# Nanobody variants against a DUF4219 domain-containing protein

The target is a DUF4219 domain-containing protein from Acidomyces richmondensis BFW.

Target sequence: MSDMFETSGTGGREYKVPTITAANFEDWLDLVKTVLLSKGLWKYTDSSVVCALGKAEEHEREDARAAAYLKIVAGSEQLTYLRGLTSSKAILDKLKARY

Starting nanobody, numbered sequentially along the chain: EVQLLESGGGLVQAGDSLRLSCAASGRIPDNYYMGWFRQAPGKEREFVAAISWGRGWRYYADSVKGRFTISRDNAKNTVYLQMNSLKPEDTAIYYCAALQLGRRSSDFTLEAVAYWGQGTQVTVSS

Co-folded model of the target and the binder:
């Protein structure tokens, strides 16, 4: 079944992240950044962040959500390449190294 | 197994800066934190700062926030503590620590520490 609403306009609709290619990687990353920003998760991809005391386990759980999202939108062909990575920063760095 | 070697301690005047280094022997797992605790005479050892080894996230005690900066160099297996605007109350033995957080420990308690360095003295005169 096709999802005919995933390719249309803007507004309240969820955007599909395209499959990564060498040609679209910058656009892919920009869209992924936008989605993660909207969820409050982009900050975990930055190694310079200063975090509040008493919440380290919460930060690790939220980063795991970002990492899971990244693995999903990177696509199944990337799974072997990304196997074993658990942080969103590590995943992004590895993808940047490929593209 | 990890051994931690601190350096950079010394005697300085209030307002001065000092940089501590801690070199680790052996591999530090990405899910560990590296950090600094300190112990002033007659007081309990207290948390100063920590950095997530794999992620780079930084945490500070309120008493040093804005004055101290923790950083790491994974290639050199080393963590640093830049201490600016030093005060006499910063006088203490500073200990490098490798920490593994668990279910029963709060962030960066003494019970979370897996490995300690031997400590380096920092003395801040008025």
């Amino acid at each position: 079944m096709s999802d005919m609403f995933e390719t249309s306009g803007t507004g309240g609709r969820e955007y599909k992240v395209p499959t990564i290619t060498a040609a679209n990687f910058e656009d892919w990353l920009d869209l992924v950044k936008t989605v993660l920003l909207s969820k409050g998760l982009w900050k975990y991809t930055d190694s310079s962040v200063v975090c509040a005391l008493g919440k380290a386990e919460e930060h690790e759980r939220e980063d795991a959500r970002a990492a899971a999202y990244l693995k999903i939108v990177a696509g199944s062909e990337q799974l072997t390449y990304l196997r074993g990575l658990t942080s969103s920063k590590a995943i992004l760095d590895k993808l940047k190294a490929r593209y | 197994e990890v051994q931690l070697l601190e350096s950079g301690g010394g005697l300085v005047q209030a307002g001065d800066s000092l940089r501590l280094s801690c070199a680790a022997s052996g591999r530090i797992p990405d899910n560990y934190y590296m950090g600094w605790f300190r112990q002033a005479p007659g007081k309990e050892r207290e948390f100063v700062a920590a950095i997530s080894w794999g992620r780079g996230w930084r945490y500070y005690a309120d008493s040093v926030k804005g004055r101290f900066t923790i950083s790491r160099d994974n290639a050199k297996n080393t963590v640093y503590l830049q201490m600016n605007s030093l005060k006499p109350e910063d006088t203490a033995i500073y200990y490098c620590a490798a920490l593994q957080l668990g279910r029963r420990s709060s962030d960066f308690t003494l019970e979370a520490v897996a490995y300690w360095g031997q400590g380096t003295q920092v003395t801040v005169s008025s």

All structures and binding outcomes here are in silico predictions, not measurements.

## Trp57His, Arg58Trp and Asp107Asn

This variant underperforms the starting design in silico by a wide margin. Originally, binder Trp57 in CDR2 lies against target Tyr44, Val49, Cys51, His59, Glu60 and Asp63, and hydrogen-bonds to the Tyr44 backbone. Binder Arg58 pairs its backbone with the target loop at Val49 and Cys51, while Asp107 in CDR3 hydrogen-bonds to the backbone of target Gly54, Lys55 and Ala56. The variant has no reliable docking position, so the damage cannot be apportioned. The starting design remains the current lead.

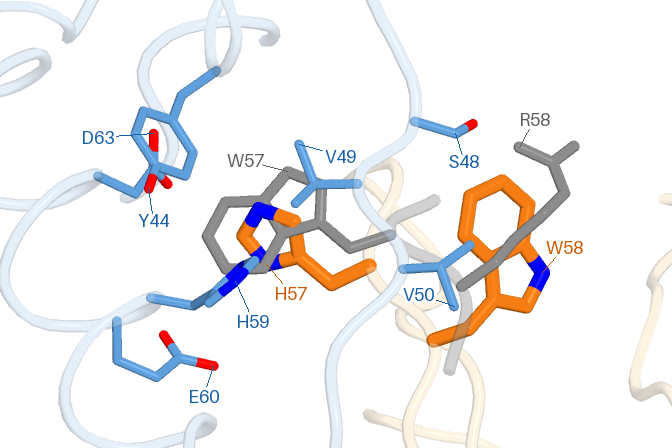
Trp57His and Arg58Trp near target Tyr44, Val49 and His59, with old side chains gray, new ones orange and target residues blue. In every panel, a dashed line is a polar contact in that particular model; the description keeps to bonds found in a majority of the models.

## Trp57Tyr and Arg58Lys

These replacements are predicted to be very harmful. Both look conservative, yet no dependable complex emerges. Tyrosine may be too small to cover the binder tryptophan's patch, and lysine may not reproduce the arginine's hydrogen bond to the target Ser48 backbone.

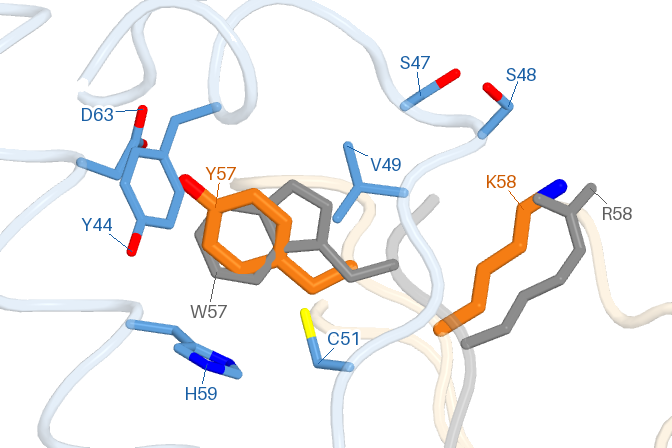
Trp57Tyr and Arg58Lys beside target Tyr44, Ser48, Val49 and Cys51.

## Leu101Phe, Gly102Arg and Phe108Tyr

In silico, this CDR3 variant underperforms the current lead. Binder Phe101 presses on target Ala56, which leucine only grazed. Arg102, like the glycine before it, hardly reaches target Glu57, and Tyr108 keeps the contact with target Leu53. Meanwhile, binder Asp107 loses its hydrogen bond to target Gly54, so the added bulk may disturb the loop's fit.

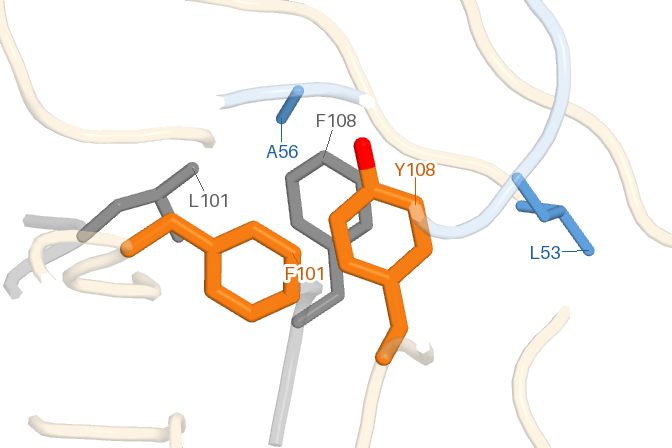
Phe108Tyr and Leu101Phe with target Leu53 and Ala56.

## Trp57Tyr, Arg103Asn and Asp107Asn

The combination is predicted to be severely harmful, and its placement on the target is uncertain. Binder Arg103 only brushed target Glu57, making the loss of the Trp57 ring or the Asp107 charge a likelier cause. Asparagine keeps aspartate's shape but accepts hydrogen bonds less strongly.

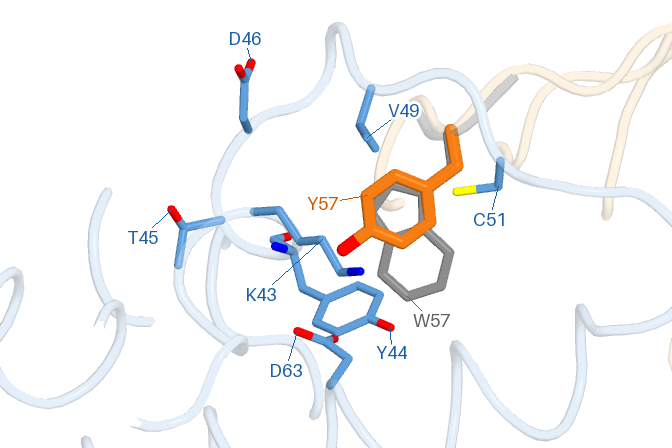
Trp57Tyr laid onto the earlier design's pose, near target Tyr44, Val49, Cys51 and Asp63.

## Gly56Asn, Gly102Ile and Asp107Gly

This variant underperforms in silico. Binder Asn56 and Ile102 make only glancing contacts, while Gly107 gives up the aspartate's hydrogen bonds to the target backbone. Binder Trp57 also loses its bond to target Tyr44, and Arg55 leaves target Ser87. A new salt bridge from binder Arg55 to target Glu60 and packing of Phe108 on target Ala56 apparently do not compensate.

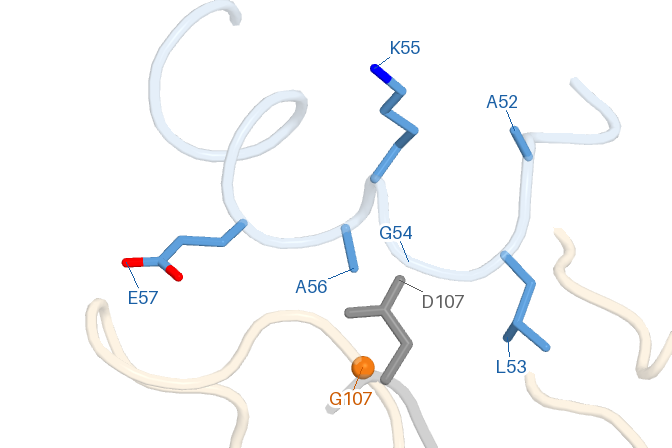
Asp107Gly beside target Gly54, Lys55 and Ala56.

## Tyr59His and Asp107Glu

A large loss in silico follows, with no trustworthy bound arrangement. In the current lead, binder Tyr59 nestles among target Cys51, Ala52, Leu53, Ala56 and His59, hydrogen-bonding to the last. Histidine is smaller and more polar, so it may fill this site poorly. Glutamate preserves the charge at binder position 107 but could overshoot the backbone groups that aspartate reaches.

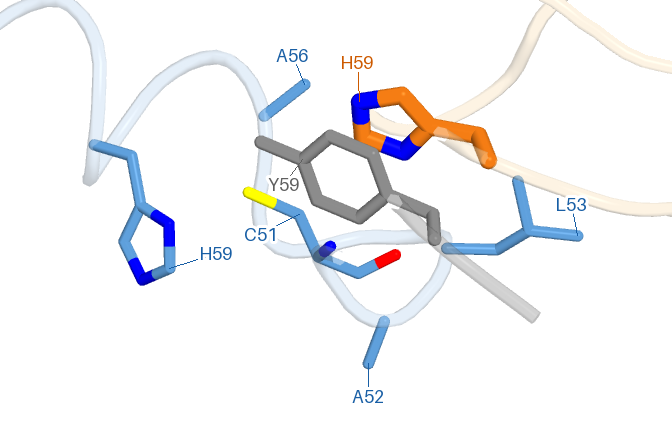
Tyr59His among target Cys51, Ala52, Leu53, Ala56 and His59.

## Gly56Lys and Trp57Ile

The pair is predicted to be very harmful and leaves the binding geometry unresolved. Binder Gly56 only skimmed target Ser47 and Val49, though its flexibility may help CDR2 turn. Isoleucine at binder position 57 is hydrophobic but offers neither tryptophan's flat face nor its ring NH.

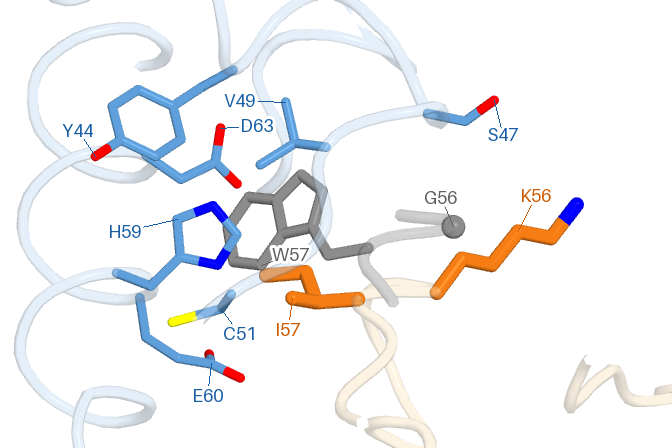
Trp57Ile and Gly56Lys near target Tyr44, Ser47, Val49 and His59.

## Gly54Glu, Arg58Leu and Arg104Gly

This variant outperforms the starting design in silico and becomes the current lead. Binder Glu54 hydrogen-bonds to target Ser87, where glycine made no lasting contact. Leu58 gives up the arginine's bond to target Ser48 but keeps the backbone pairing, and it rests against Ser48 and Val49 as well as Val50. Leucine plausibly suits this valine-bearing loop. Binder Gly104 merely grazes target Glu57, replacing an arginine with no stable contact. The gain belongs to the replacements as a group.

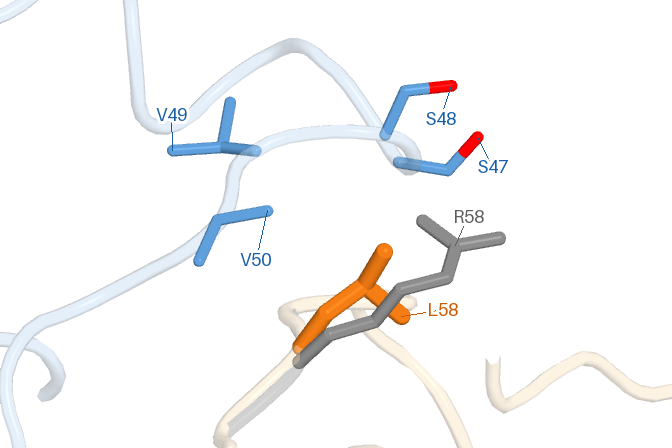
Arg58Leu against target Ser47, Ser48, Val49 and Val50.

## Tyr33Leu, Arg55Asn and Phe108Met

Together these are predicted to be highly harmful, and no credible complex forms. In the current lead, binder Tyr33 in CDR1 hydrogen-bonds to target Glu60, and Arg55 forms a salt bridge with Asp63 on the same target helix. Leucine has no hydroxyl and asparagine no charge, so these acids probably lose their partners. The effect of exchanging binder Phe108, which contacts target Leu53, cannot be separated.

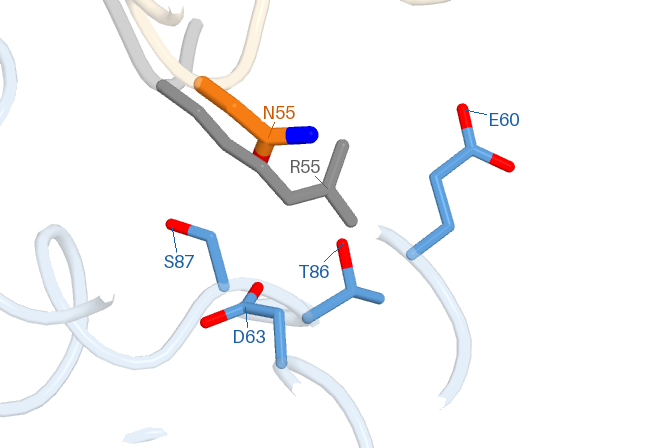
Arg55Asn near target Glu60, Asp63, Thr86 and Ser87.

## Glu54Gln and Tyr59Met

The variant greatly underperforms the current lead in silico. Binder Gln54 touches target Ala90 instead of hydrogen-bonding to Ser87. Met59 retains target Cys51 and Leu53 but loses Ala52, Ala56 and His59, suggesting that a flexible chain substitutes poorly for the phenolic ring. Neighbouring binder Leu58 also slips off target Ser48 and Val49.

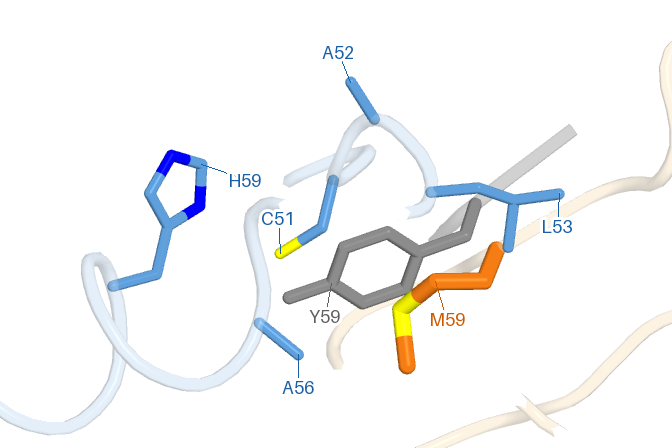
Tyr59Met with target Cys51, Ala52, Leu53, Ala56 and His59.

## Leu101Asp and Arg103Pro

These CDR3 replacements are predicted to be harmful. Binder Asp101 loses leucine's light touch on target Ala56, and Pro103 brushes Leu53 and Ala56 rather than Glu57. Packing also thins in CDR2, where binder Leu58 leaves target Val49 and Tyr59 no longer rests on target Ala52 or His59. A negative charge near an acidic helix, or a stiffer loop, might shift the whole binder.

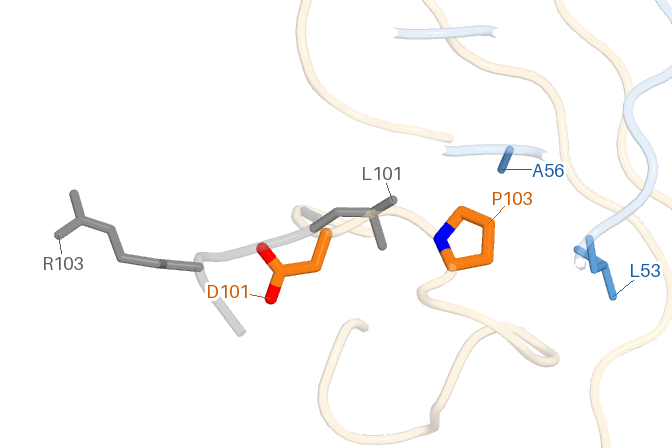
Arg103Pro and Leu101Asp near target Leu53 and Ala56, with the old binder laid onto the new pose.

## Leu58Val and Tyr59Phe

Trimming both side chains gives a variant that underperforms in silico. Binder Val58 preserves the backbone pairing and the contact with target Val50, but no longer packs against Ser48 or Val49. Phe59 keeps target Cys51 and Ala56 while losing Ala52, Leu53 and, lacking a hydroxyl, the hydrogen bond to His59. Either loss could contribute.

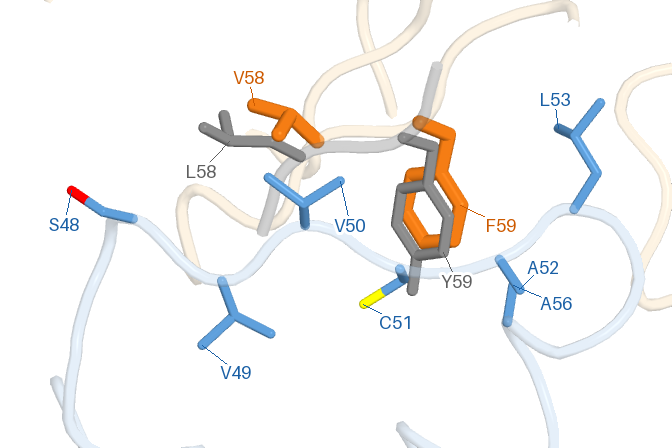
Tyr59Phe and Leu58Val along target Ser48 to Leu53 and Ala56.

## Glu54Gly, Leu58Arg and Ser105His

The predicted effect is harmful. Returning to binder Gly54 removes the bond to target Ser87, and Arg58 regains its bond to the target Ser48 backbone but lacks leucine's packing on Val49. Binder His105 loses serine's faint contact with target Glu57. Since Gly104 is still present, the result suggests that Glu54, Leu58 or both contribute to the earlier gain, although His105 clouds the comparison.

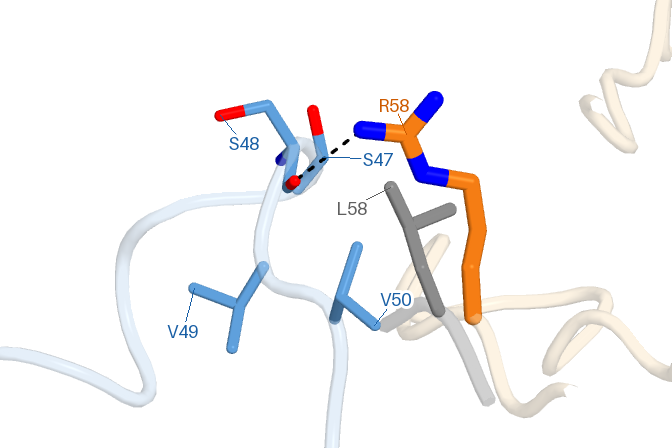
Leu58Arg beside target Ser47, Ser48, Val49 and Val50.

## Leu58Val and Asp107Tyr

Compared with the current lead, this variant underperforms in silico. Binder Val58 again falls short of packing on target Ser48 and Val49. Tyr107 leans on target Gly54 but makes none of the aspartate's hydrogen bonds. Binder Ser106 picks up bonds to the Gly54 backbone, which seem insufficient to offset these losses.

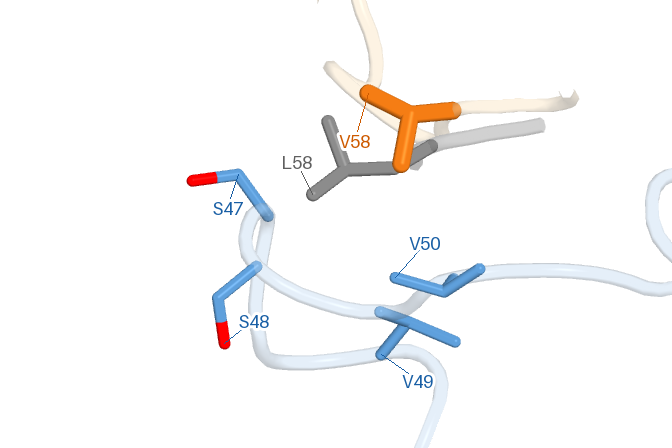
Leu58Val beside target Ser47, Ser48, Val49 and Val50.

## Arg55Lys, Gly56Asn and Leu58Trp

This set is predicted to be strongly harmful. Binder Lys55 forms salt bridges with both target Glu60 and Asp63, and Asn56 stays peripheral. Trp58, however, loses packing on target Val49 and Val50 and the backbone bond to Cys51. Binder Glu54 also loses its bond to target Ser87. The bulky ring may pry the paired backbones apart, outweighing the extra salt bridge.

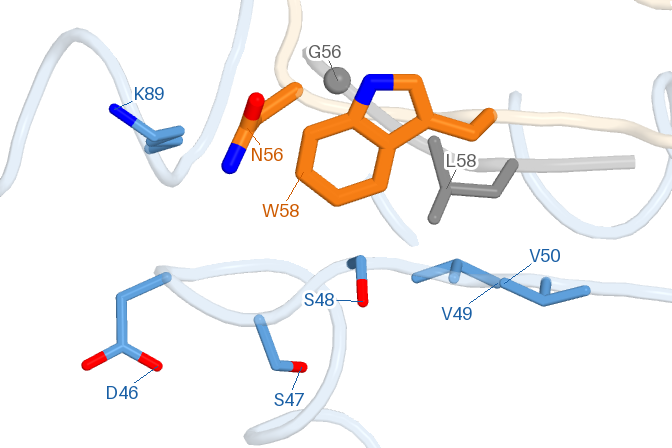
Leu58Trp and Gly56Asn near target Asp46 to Val50 and Lys89.

## Ser52Asn and Phe108Leu

In silico, this variant outperforms the current lead and takes its place. Binder Asn52 lightly touches target Glu60, where serine had no persistent contact. Leu108 keeps target Leu53 and adds Ala56. Binder Leu101 now settles against target Ala56 and Glu57, and Trp57 against Val49, although Asp107 loses its packing on Ala56. The smaller leucine may let CDR3 sit closer to the helix, but neither replacement is tested alone.

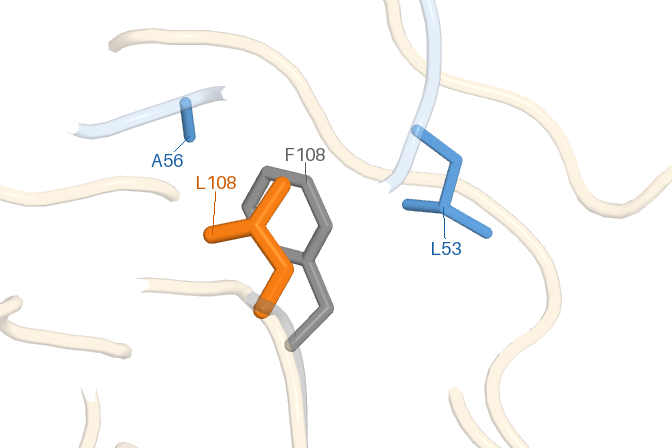
Phe108Leu with target Leu53 and Ala56.

## Tyr59Trp and Leu101Thr

These replacements are predicted to be very harmful, so the current lead stands. Binder Trp59 gains a hydrogen bond to the target Ala52 backbone but loses contact with target His59. Thr101 trades packing on target Ala56 and Glu57 for a hydrogen bond to Glu60. Binder Leu108 also leaves target Leu53, and Asp107 loses its bond to Lys55. The new polar contacts appear not to repay the disrupted fit.

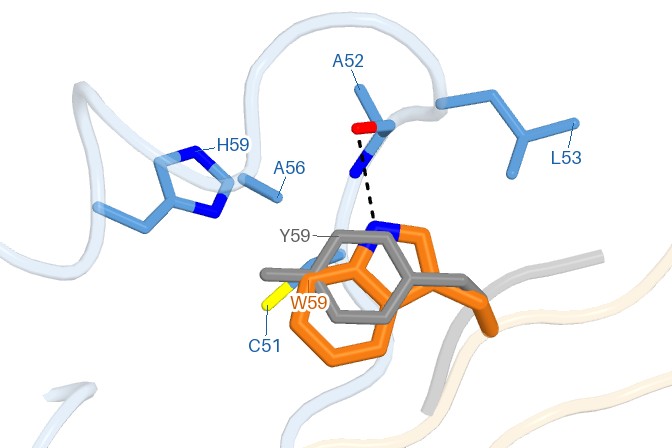
Tyr59Trp among target Cys51, Ala52, Leu53, Ala56 and His59.

## The resulting design

The best design overall carries Ser52Asn, Gly54Glu, Arg58Leu, Arg104Gly and Phe108Leu. It far outperforms the starting nanobody in silico, and its interface is predicted with confidence.

Final sequence: EVQLLESGGGLVQAGDSLRLSCAASGRIPDNYYMGWFRQAPGKEREFVAAINWERGWLYYADSVKGRFTISRDNAKNTVYLQMNSLKPEDTAIYYCAALQLGRGSSDLTLEAVAYWGQGTQVTVSS

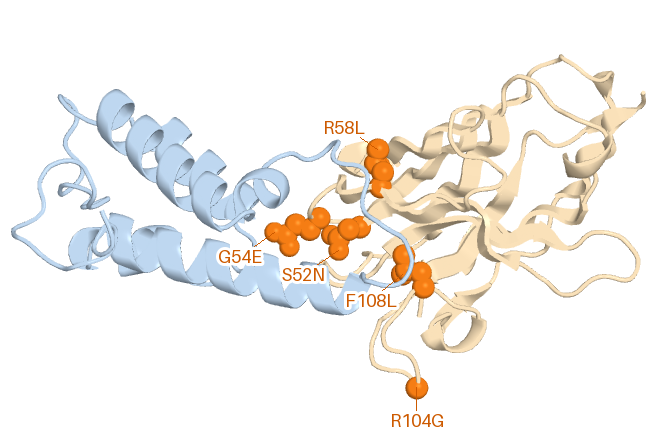
The whole final complex, with the target pale blue, the binder pale orange and side chains that differ from the start as orange spheres.

## What this target wants from a binder

The predictions favor a binder that grips the target loop from Ser48 to Lys55 and the helix that follows. Because replacements always come in groups, preferences at individual positions are inferences.

CDR2 carries most of the interface. Binder position 57 appears to need tryptophan, spanning target Tyr44, the loop and the helix; every variant replacing it loses a reliable pose. Position 59 favors tyrosine, whose ring fits among target Cys51, Ala52, Leu53 and Ala56 and whose hydroxyl reaches His59. Between them, leucine at 58 covers the target's valines while preserving the backbone pairing.

Around this core, the favored polar contacts are binder Tyr33 to target Glu60, Arg55 to Asp63, and Glu54 to Ser87. In CDR3, a short acidic side chain at 107 suits the target backbone at Gly54 and Lys55. Leucines at 101 and 108 cover target Leu53, Ala56 and Glu57, while framework Phe47 and Tyr60 rest on target Leu53 and Val50.

The predictions argue against replacing binder Trp57, Tyr59 or Asp107, even with close relatives, against valine or tryptophan at 58, and against polar side chains at 101. They also discourage gaining a hydrogen bond or salt bridge at the expense of the core's packing and backbone pairing.